# Designing a minibinder for a Lentzea TetR-family regulator

The target is a TetR-family transcriptional regulator from Lentzea.

Target sequence: MVRNEARRTALLDAAIDVLAEEGARGLTYRAIDAKAEVPAGTASNYFANRDELMSAVMMRVHIRLMPSDESVAESLSAPRDQALSLKFMHDIIKRADADKACYLAMMELRLEATRRPDLRASLTKTMAEGIEFNVAFNEESGLPGDRMAVMILYFAMTGFIYERLTLPDAAASAVDLDEFVEVLVDRAIG

Starting binder sequence: MIDLDKLTDSDVKLVLFQYLFMPPDLPLMTEEEYDKKYPDGINESDPNEVFDKLFIRWKRKRR

All structures here are computed models, and the binding outcomes are predictions drawn from them, not measurements.

## The central pocket and the binder's loop

What happens with leucine in place of Phe21 and alanine in place of Pro24 in the binder? Phe21 ends the first helix among target Met89, Ile92, Asn134, Leu153 and Tyr154, while loop residue Pro24 meets target Gly130 and Tyr154.

Result: The candidate ranks worse than the starting design, which remains the baseline. Leu21 reaches only target Ile92, Ala24 moves to target His62, and binder Met22 loses several contacts. The pocket is probably underfilled, though either substitution could be responsible.

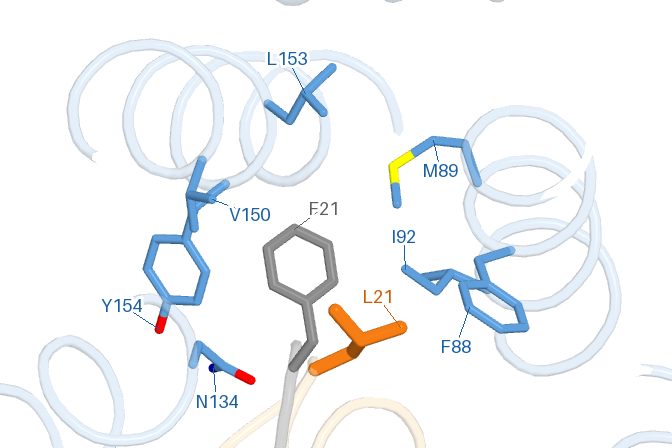
Leucine (orange) in place of Phe21 (gray), with target residues in blue, including Met89, Ile92 and Tyr154. Only one of the repeated predictions is pictured each time, with dashes for its possible hydrogen bonds; the text goes by what most predictions agree on, which may be fewer bonds.

How does the binder fare with lysine in place of Leu20 and methionine in place of Leu28? Both leucines touch target Phe133, and Leu20's backbone hydrogen-bonds to target Asn134.

Result: Predicted affinity is about the same, and the baseline stays. Lys20 keeps the backbone bond and lies against target Asn134 and Phe137, while Met28 still touches Phe133. Lysine's long carbon chain may stand in for leucine.

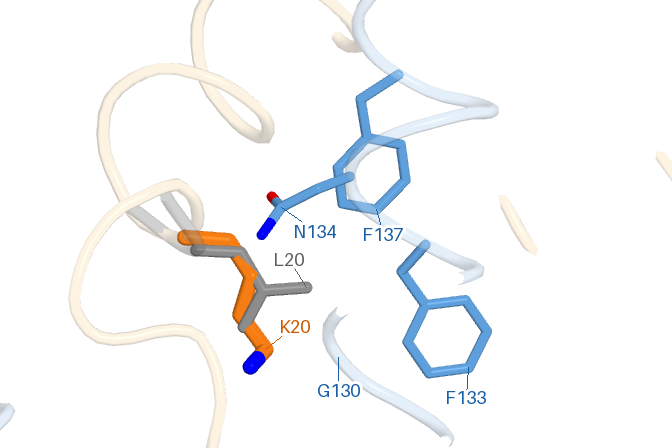
Lysine in place of Leu20, near target Phe133, Asn134 and Phe137.

What does threonine in place of Asp25 do? This binder loop residue forms a salt bridge with target Arg110, hydrogen-bonds to His62 and Thr126, and touches Met127.

Result: The ranking hardly moves, so Asp25 stays. Thr25 gives up those polar bonds and rests against target Met58 and Met127. The bonds may do little more than repay the cost of removing water from a charged group.

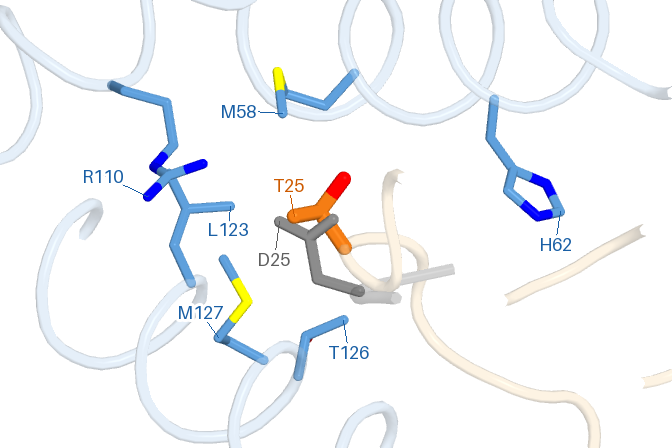
Threonine in place of Asp25, with target Met58, His62, Arg110 and Met127.

What follows from alanine in place of Leu26 and proline in place of Phe55? The binder's Leu26 touches target His62 from the loop, and its Phe55 touches target Phe133 from the third helix.

Result: The candidate comes out far behind in the prediction and is dropped. Ala26 still meets His62, but Pro55 has no stable target contact and the binder shifts position. Proline probably disturbs the helix as well as removing an aromatic contact, although alanine may contribute.

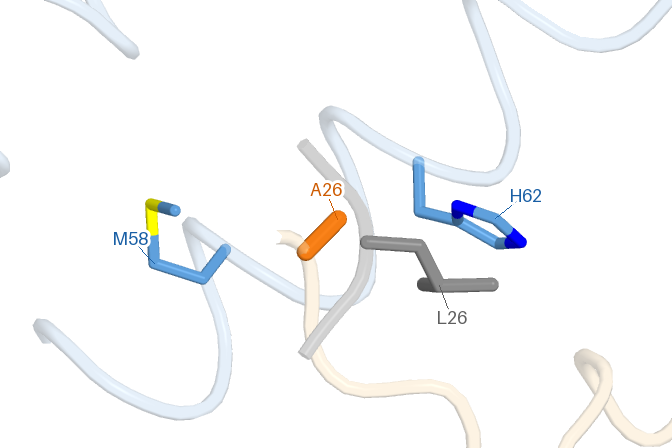
Alanine in place of Leu26 near target Met58 and His62, with the old binder overlaid on the new pose.

What about methionine in place of both Leu14 and Phe21 on the binder's first helix? Leu14 nestles among target Ser75, Leu76, Arg80, Leu84, Phe88, Ser141 and Leu143, and Phe21 fills the central pocket.

Result: Predicted affinity decreases sharply, and neither substitution is kept. Met14 retains all those neighbors except Leu84, whereas Met21 touches only target Met89 and Ile92 and loses the backbone bond to Asn134. The missing ring is the likelier cause, as in the first candidate.

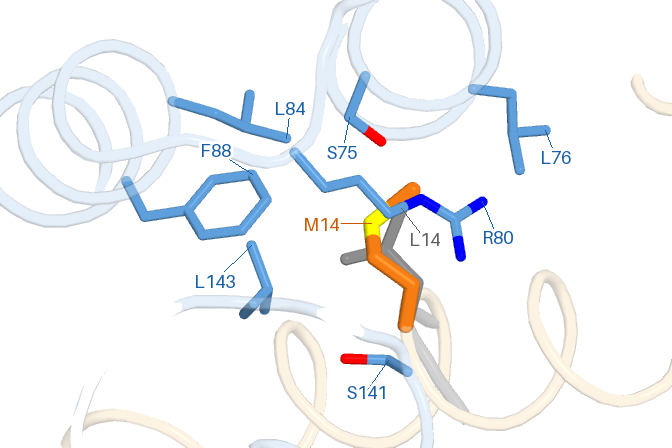
Methionine in place of Leu14, among target Leu76, Leu84, Phe88 and Leu143.

What is the effect of phenylalanine in place of Pro23 and leucine in place of Asn48? Binder Pro23, in the loop, touches target His62 and Met106. Binder Asn48, in the third helix, touches target Ile63.

Result: This candidate ranks better and becomes the baseline. Phe23 keeps proline's partners and adds target Leu65, while Leu48 spans target Met59, Ile63 and Met66. Covering more of this hydrophobic surface plausibly explains the gain, which cannot be assigned to either substitution alone.

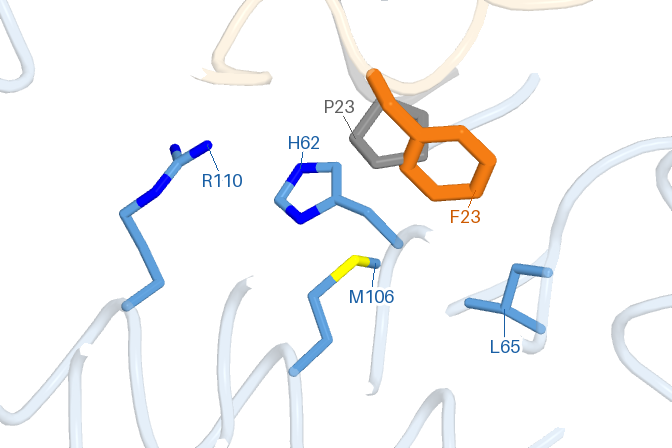
Phenylalanine in place of Pro23, beside target His62, Leu65 and Met106.

## The first helix and its flanking loops

How does alanine in place of Lys13 compare? This binder lysine lies against target Phe137, Glu140 and Ser141 and forms a salt bridge with Glu140.

Result: Predicted affinity increases, and Ala13 joins the baseline. Alanine touches the same residues without the salt bridge, and binder Trp58 now contacts target Glu140. A small, helix-favoring residue may let the surfaces settle together, outweighing the lost charge pair.

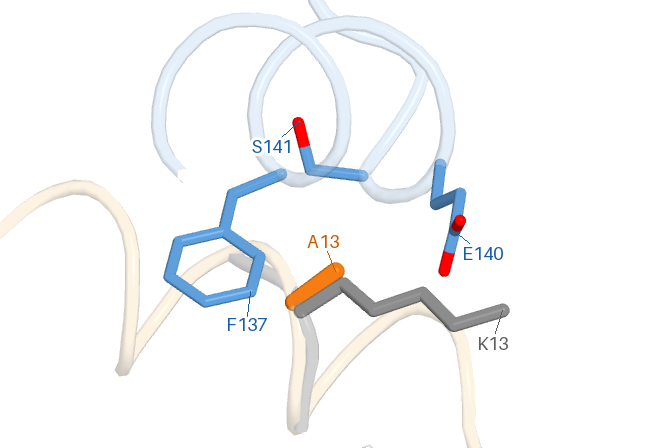
Alanine in place of Lys13, facing target Phe137, Glu140 and Ser141.

What comes of phenylalanine in place of Tyr19 and asparagine in place of Leu20? Binder Tyr19 touches target Met66 and Pro67, and binder Leu20 now touches target Gly130, Asn134 and Phe137.

Result: The candidate is about level with the baseline and is not adopted. Phe19 keeps tyrosine's contacts and adds target Val72, while Asn20 hydrogen-bonds to Asn134 and touches Phe137. Neither the tyrosine hydroxyl nor a hydrophobic residue at position 20 seems essential.

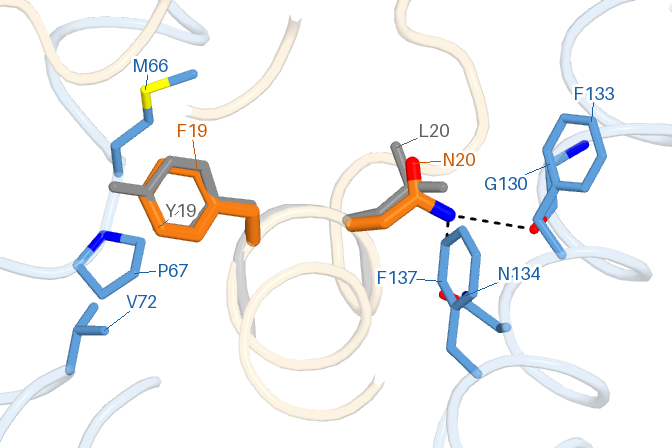
Asparagine in place of Leu20 and phenylalanine in place of Tyr19, with target Met66, Pro67, Asn134 and Phe137.

What happens with asparagine in place of Ile2, which touches target Val72, Ala73 and Leu76 from the binder's N-terminal loop?

Result: The prediction shows little change, and Ile2 stays. Asn2 makes no lasting target contact, but binder Met1 picks up Val72. This end of the chain may be flexible enough to contribute little.

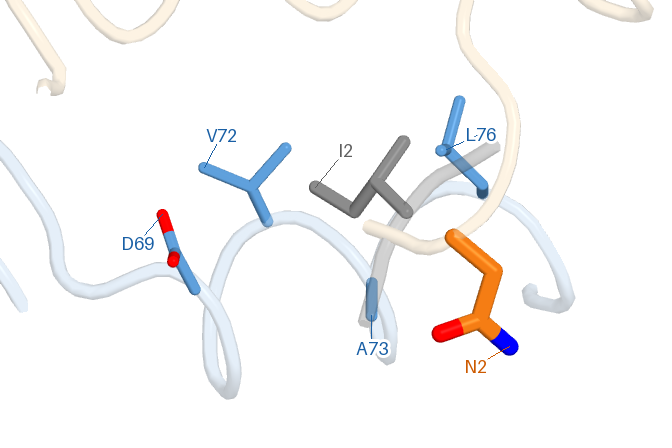
Asparagine in place of Ile2, near target Val72, Ala73 and Leu76.

How does the binder respond to phenylalanine in place of Gln18? The glutamine hydrogen-bonds to target Ser75 and touches Phe88.

Result: It ranks about the same, leaving the baseline in place. Phe18 contacts target Ser75, Leu84 and Phe88, while binder Leu14 loses touch with Ser75 and Phe88. The ring appears mainly to take over surface that was already covered.

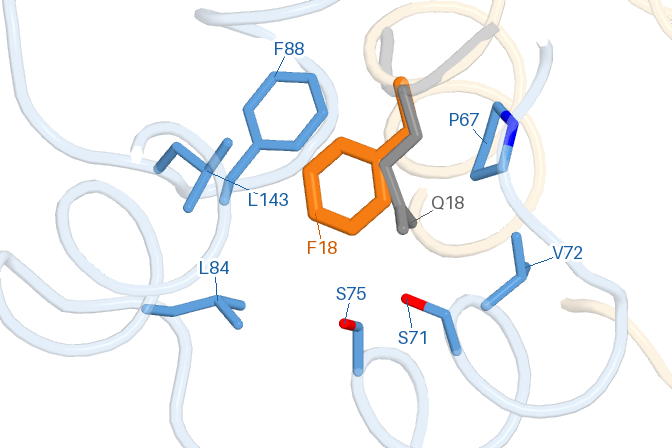
Phenylalanine in place of Gln18, with target Ser75, Leu84 and Phe88.

What do glutamine in place of Leu14 and methionine in place of Leu26 do together? Binder Leu14 occupies the site around target Leu76 and Phe88. Binder Leu26 touches target Met59 and His62, with a backbone hydrogen bond to the latter.

Result: Predicted affinity holds roughly steady, and neither is carried forward. Gln14 loses target Leu84 and Leu143 but hydrogen-bonds to the backbone of Ser75, and Met26 touches only target His62. The new bond may offset the lost hydrophobic contact.

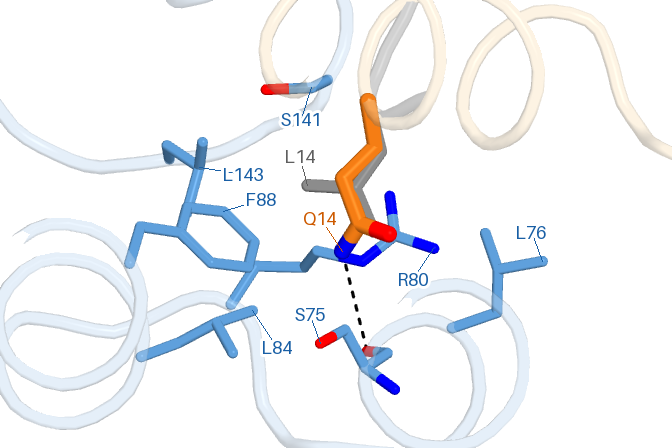
Glutamine in place of Leu14, beside target Ser75, Leu76 and Phe88.

What about isoleucine in place of Asp11 and phenylalanine in place of Pro27? Binder Asp11 touches target Leu76 and forms a salt bridge with Arg80, while binder Pro27 meets target Met59 from the loop.

Result: The candidate underperforms in silico by a wide margin and is discarded. Ile11 and Phe27 still touch Leu76 and Met59 respectively, but the salt bridge disappears and binder Ile2 and Leu7 lose contacts. The cause could be the missing charge pair, a loop no longer stiffened by proline, or both.

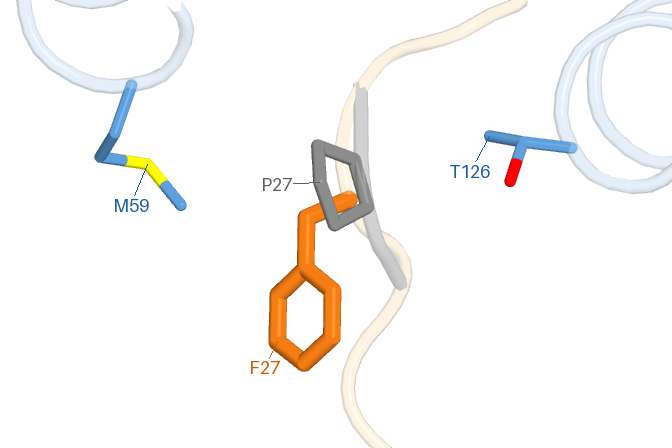
Phenylalanine in place of Pro27, with target Met59 and Thr126.

## The surface around target Phe137 and Glu140

What is the effect of alanine in place of Arg62, which forms a salt bridge from the binder's third helix to target Glu140?

Result: The ranking is essentially unchanged, and Arg62 stays. Ala62 has no consistent contact with the target. The salt bridge probably adds little, as is common where water competes at an interface's edge.

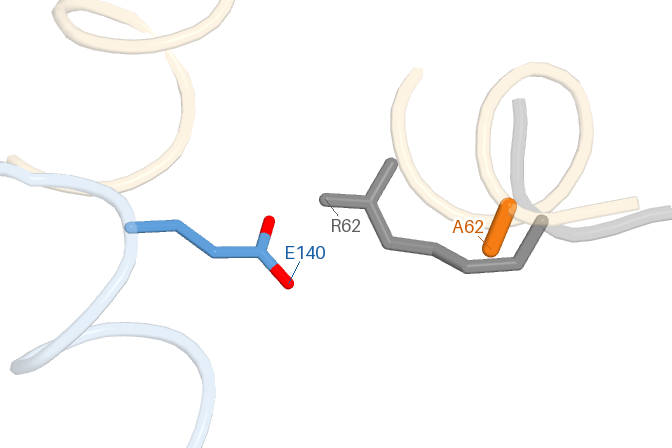
Alanine in place of Arg62, with target Glu140.

How does tryptophan in place of Phe51 fare? In the baseline, this residue of the binder's third helix only grazes target Met66.

Result: The candidate comes out about even and is not kept. Trp51 reaches target Phe137, but several binder residues already cover that ring, so there may be little left to gain.

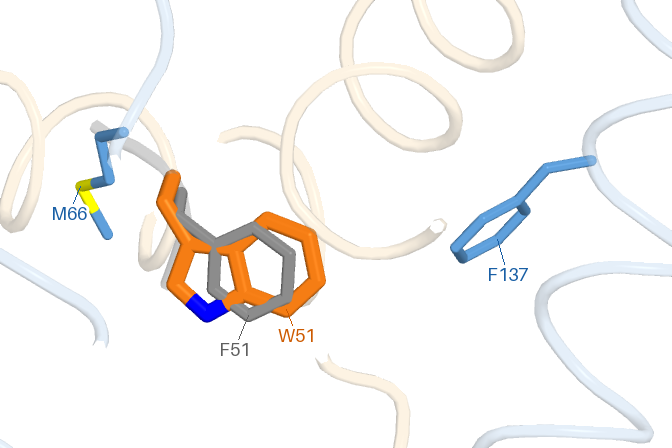
Tryptophan in place of Phe51, with target Met66 and Phe137.

What follows from phenylalanine in place of Leu16, which rests on target Phe137 from the binder's first helix?

Result: Predicted affinity decreases, so Leu16 stays. Phe16 still touches Phe137, but binder Leu20 loses its contact with target Gly130 and its backbone bond to Asn134, and binder Val15 leaves target Leu76. The bulkier ring may nudge the helix out of position, despite some new contacts elsewhere.

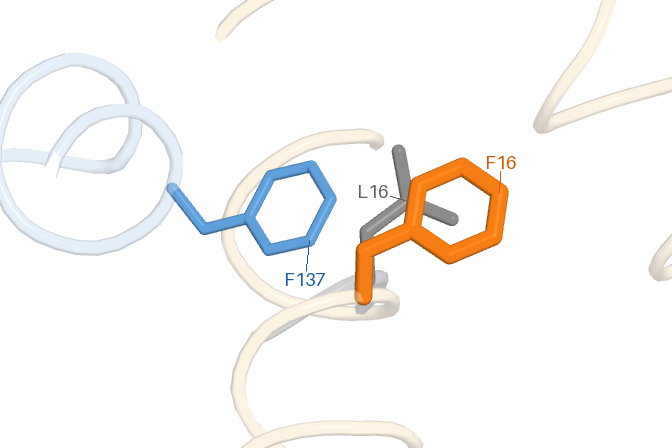
Phenylalanine in place of Leu16, against target Phe137.

## The site around target Leu76 and Phe88

What happens with glutamine in place of Leu14 and lysine in place of Leu48? Binder Leu14 sits in this site, and binder Leu48 covers target Met59, Ile63 and Met66.

Result: The candidate roughly ties with the baseline, which stands. Gln14 again bonds to the backbone of target Ser75, and Lys48 keeps leucine's partners. Lysine's carbon chain probably supplies enough nonpolar surface for that patch.

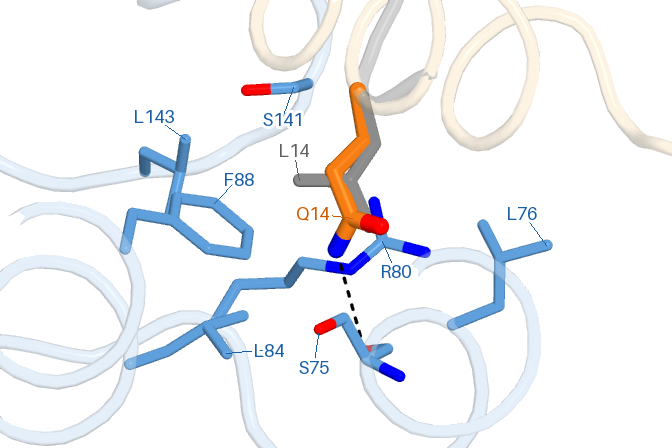
Glutamine in place of Leu14, among target Ser75, Arg80, Phe88 and Ser141.

What does valine in place of Leu14 do by itself? The binder's leucine reaches target Ser75, Leu76 and Leu84 as well as Arg80, Phe88, Ser141 and Leu143.

Result: Predicted affinity barely changes, and Leu14 is retained. Val14 keeps only the latter group, while binder Gln18 gains contact with target Pro67 and a hydrogen bond to Ser71. Neighboring residues may compensate for the smaller side chain.

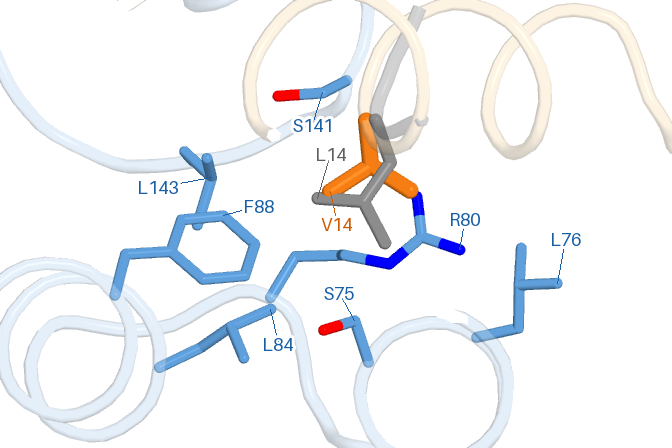
Valine in place of Leu14, with target Arg80, Phe88, Ser141 and Leu143.

## The whole interface

The best design carries alanine in place of Lys13, phenylalanine in place of Pro23 and leucine in place of Asn48. It ranks far better than the starting design, and its interface is predicted with confidence.

Final binder sequence: MIDLDKLTDSDVALVLFQYLFMFPDLPLMTEEEYDKKYPDGINESDPLEVFDKLFIRWKRKRR

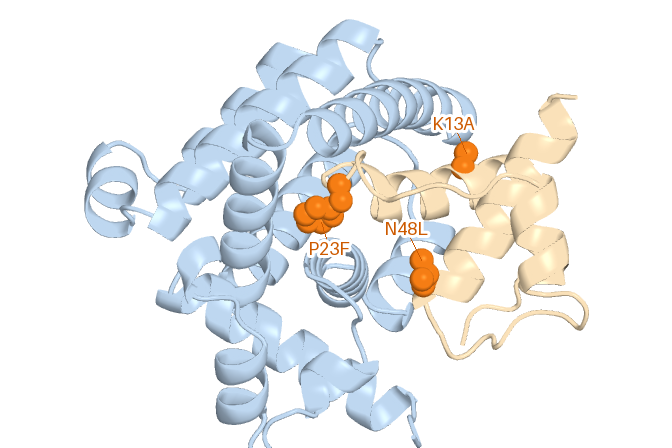
The final complex, with the target pale blue, the binder pale orange and the side chains that differ from the start as orange spheres.

The predictions favor a binder that fills the target's hydrophobic center. An aromatic ring at binder position 21 appears important, since both candidates lacking it fall behind, though each carries a second substitution. They also favor Phe23 paired with a longer carbon chain at position 48, leucine or lysine, over the target surface from Met59 to Met66. Beside target Phe137, modest size is preferred: alanine over lysine at binder position 13, and leucine over phenylalanine at 16.

Contacts alone are a poor guide to importance. Binder Leu14 has many neighbors yet tolerates valine or glutamine, and the salt bridges from binder Asp25 and Arg62 can each go at little predicted cost. The predictions argue against proline in place of binder Phe55 within the third helix, and against replacing binder Asp11 and Pro27 together with bulky hydrophobic residues, although both warnings rest on paired substitutions.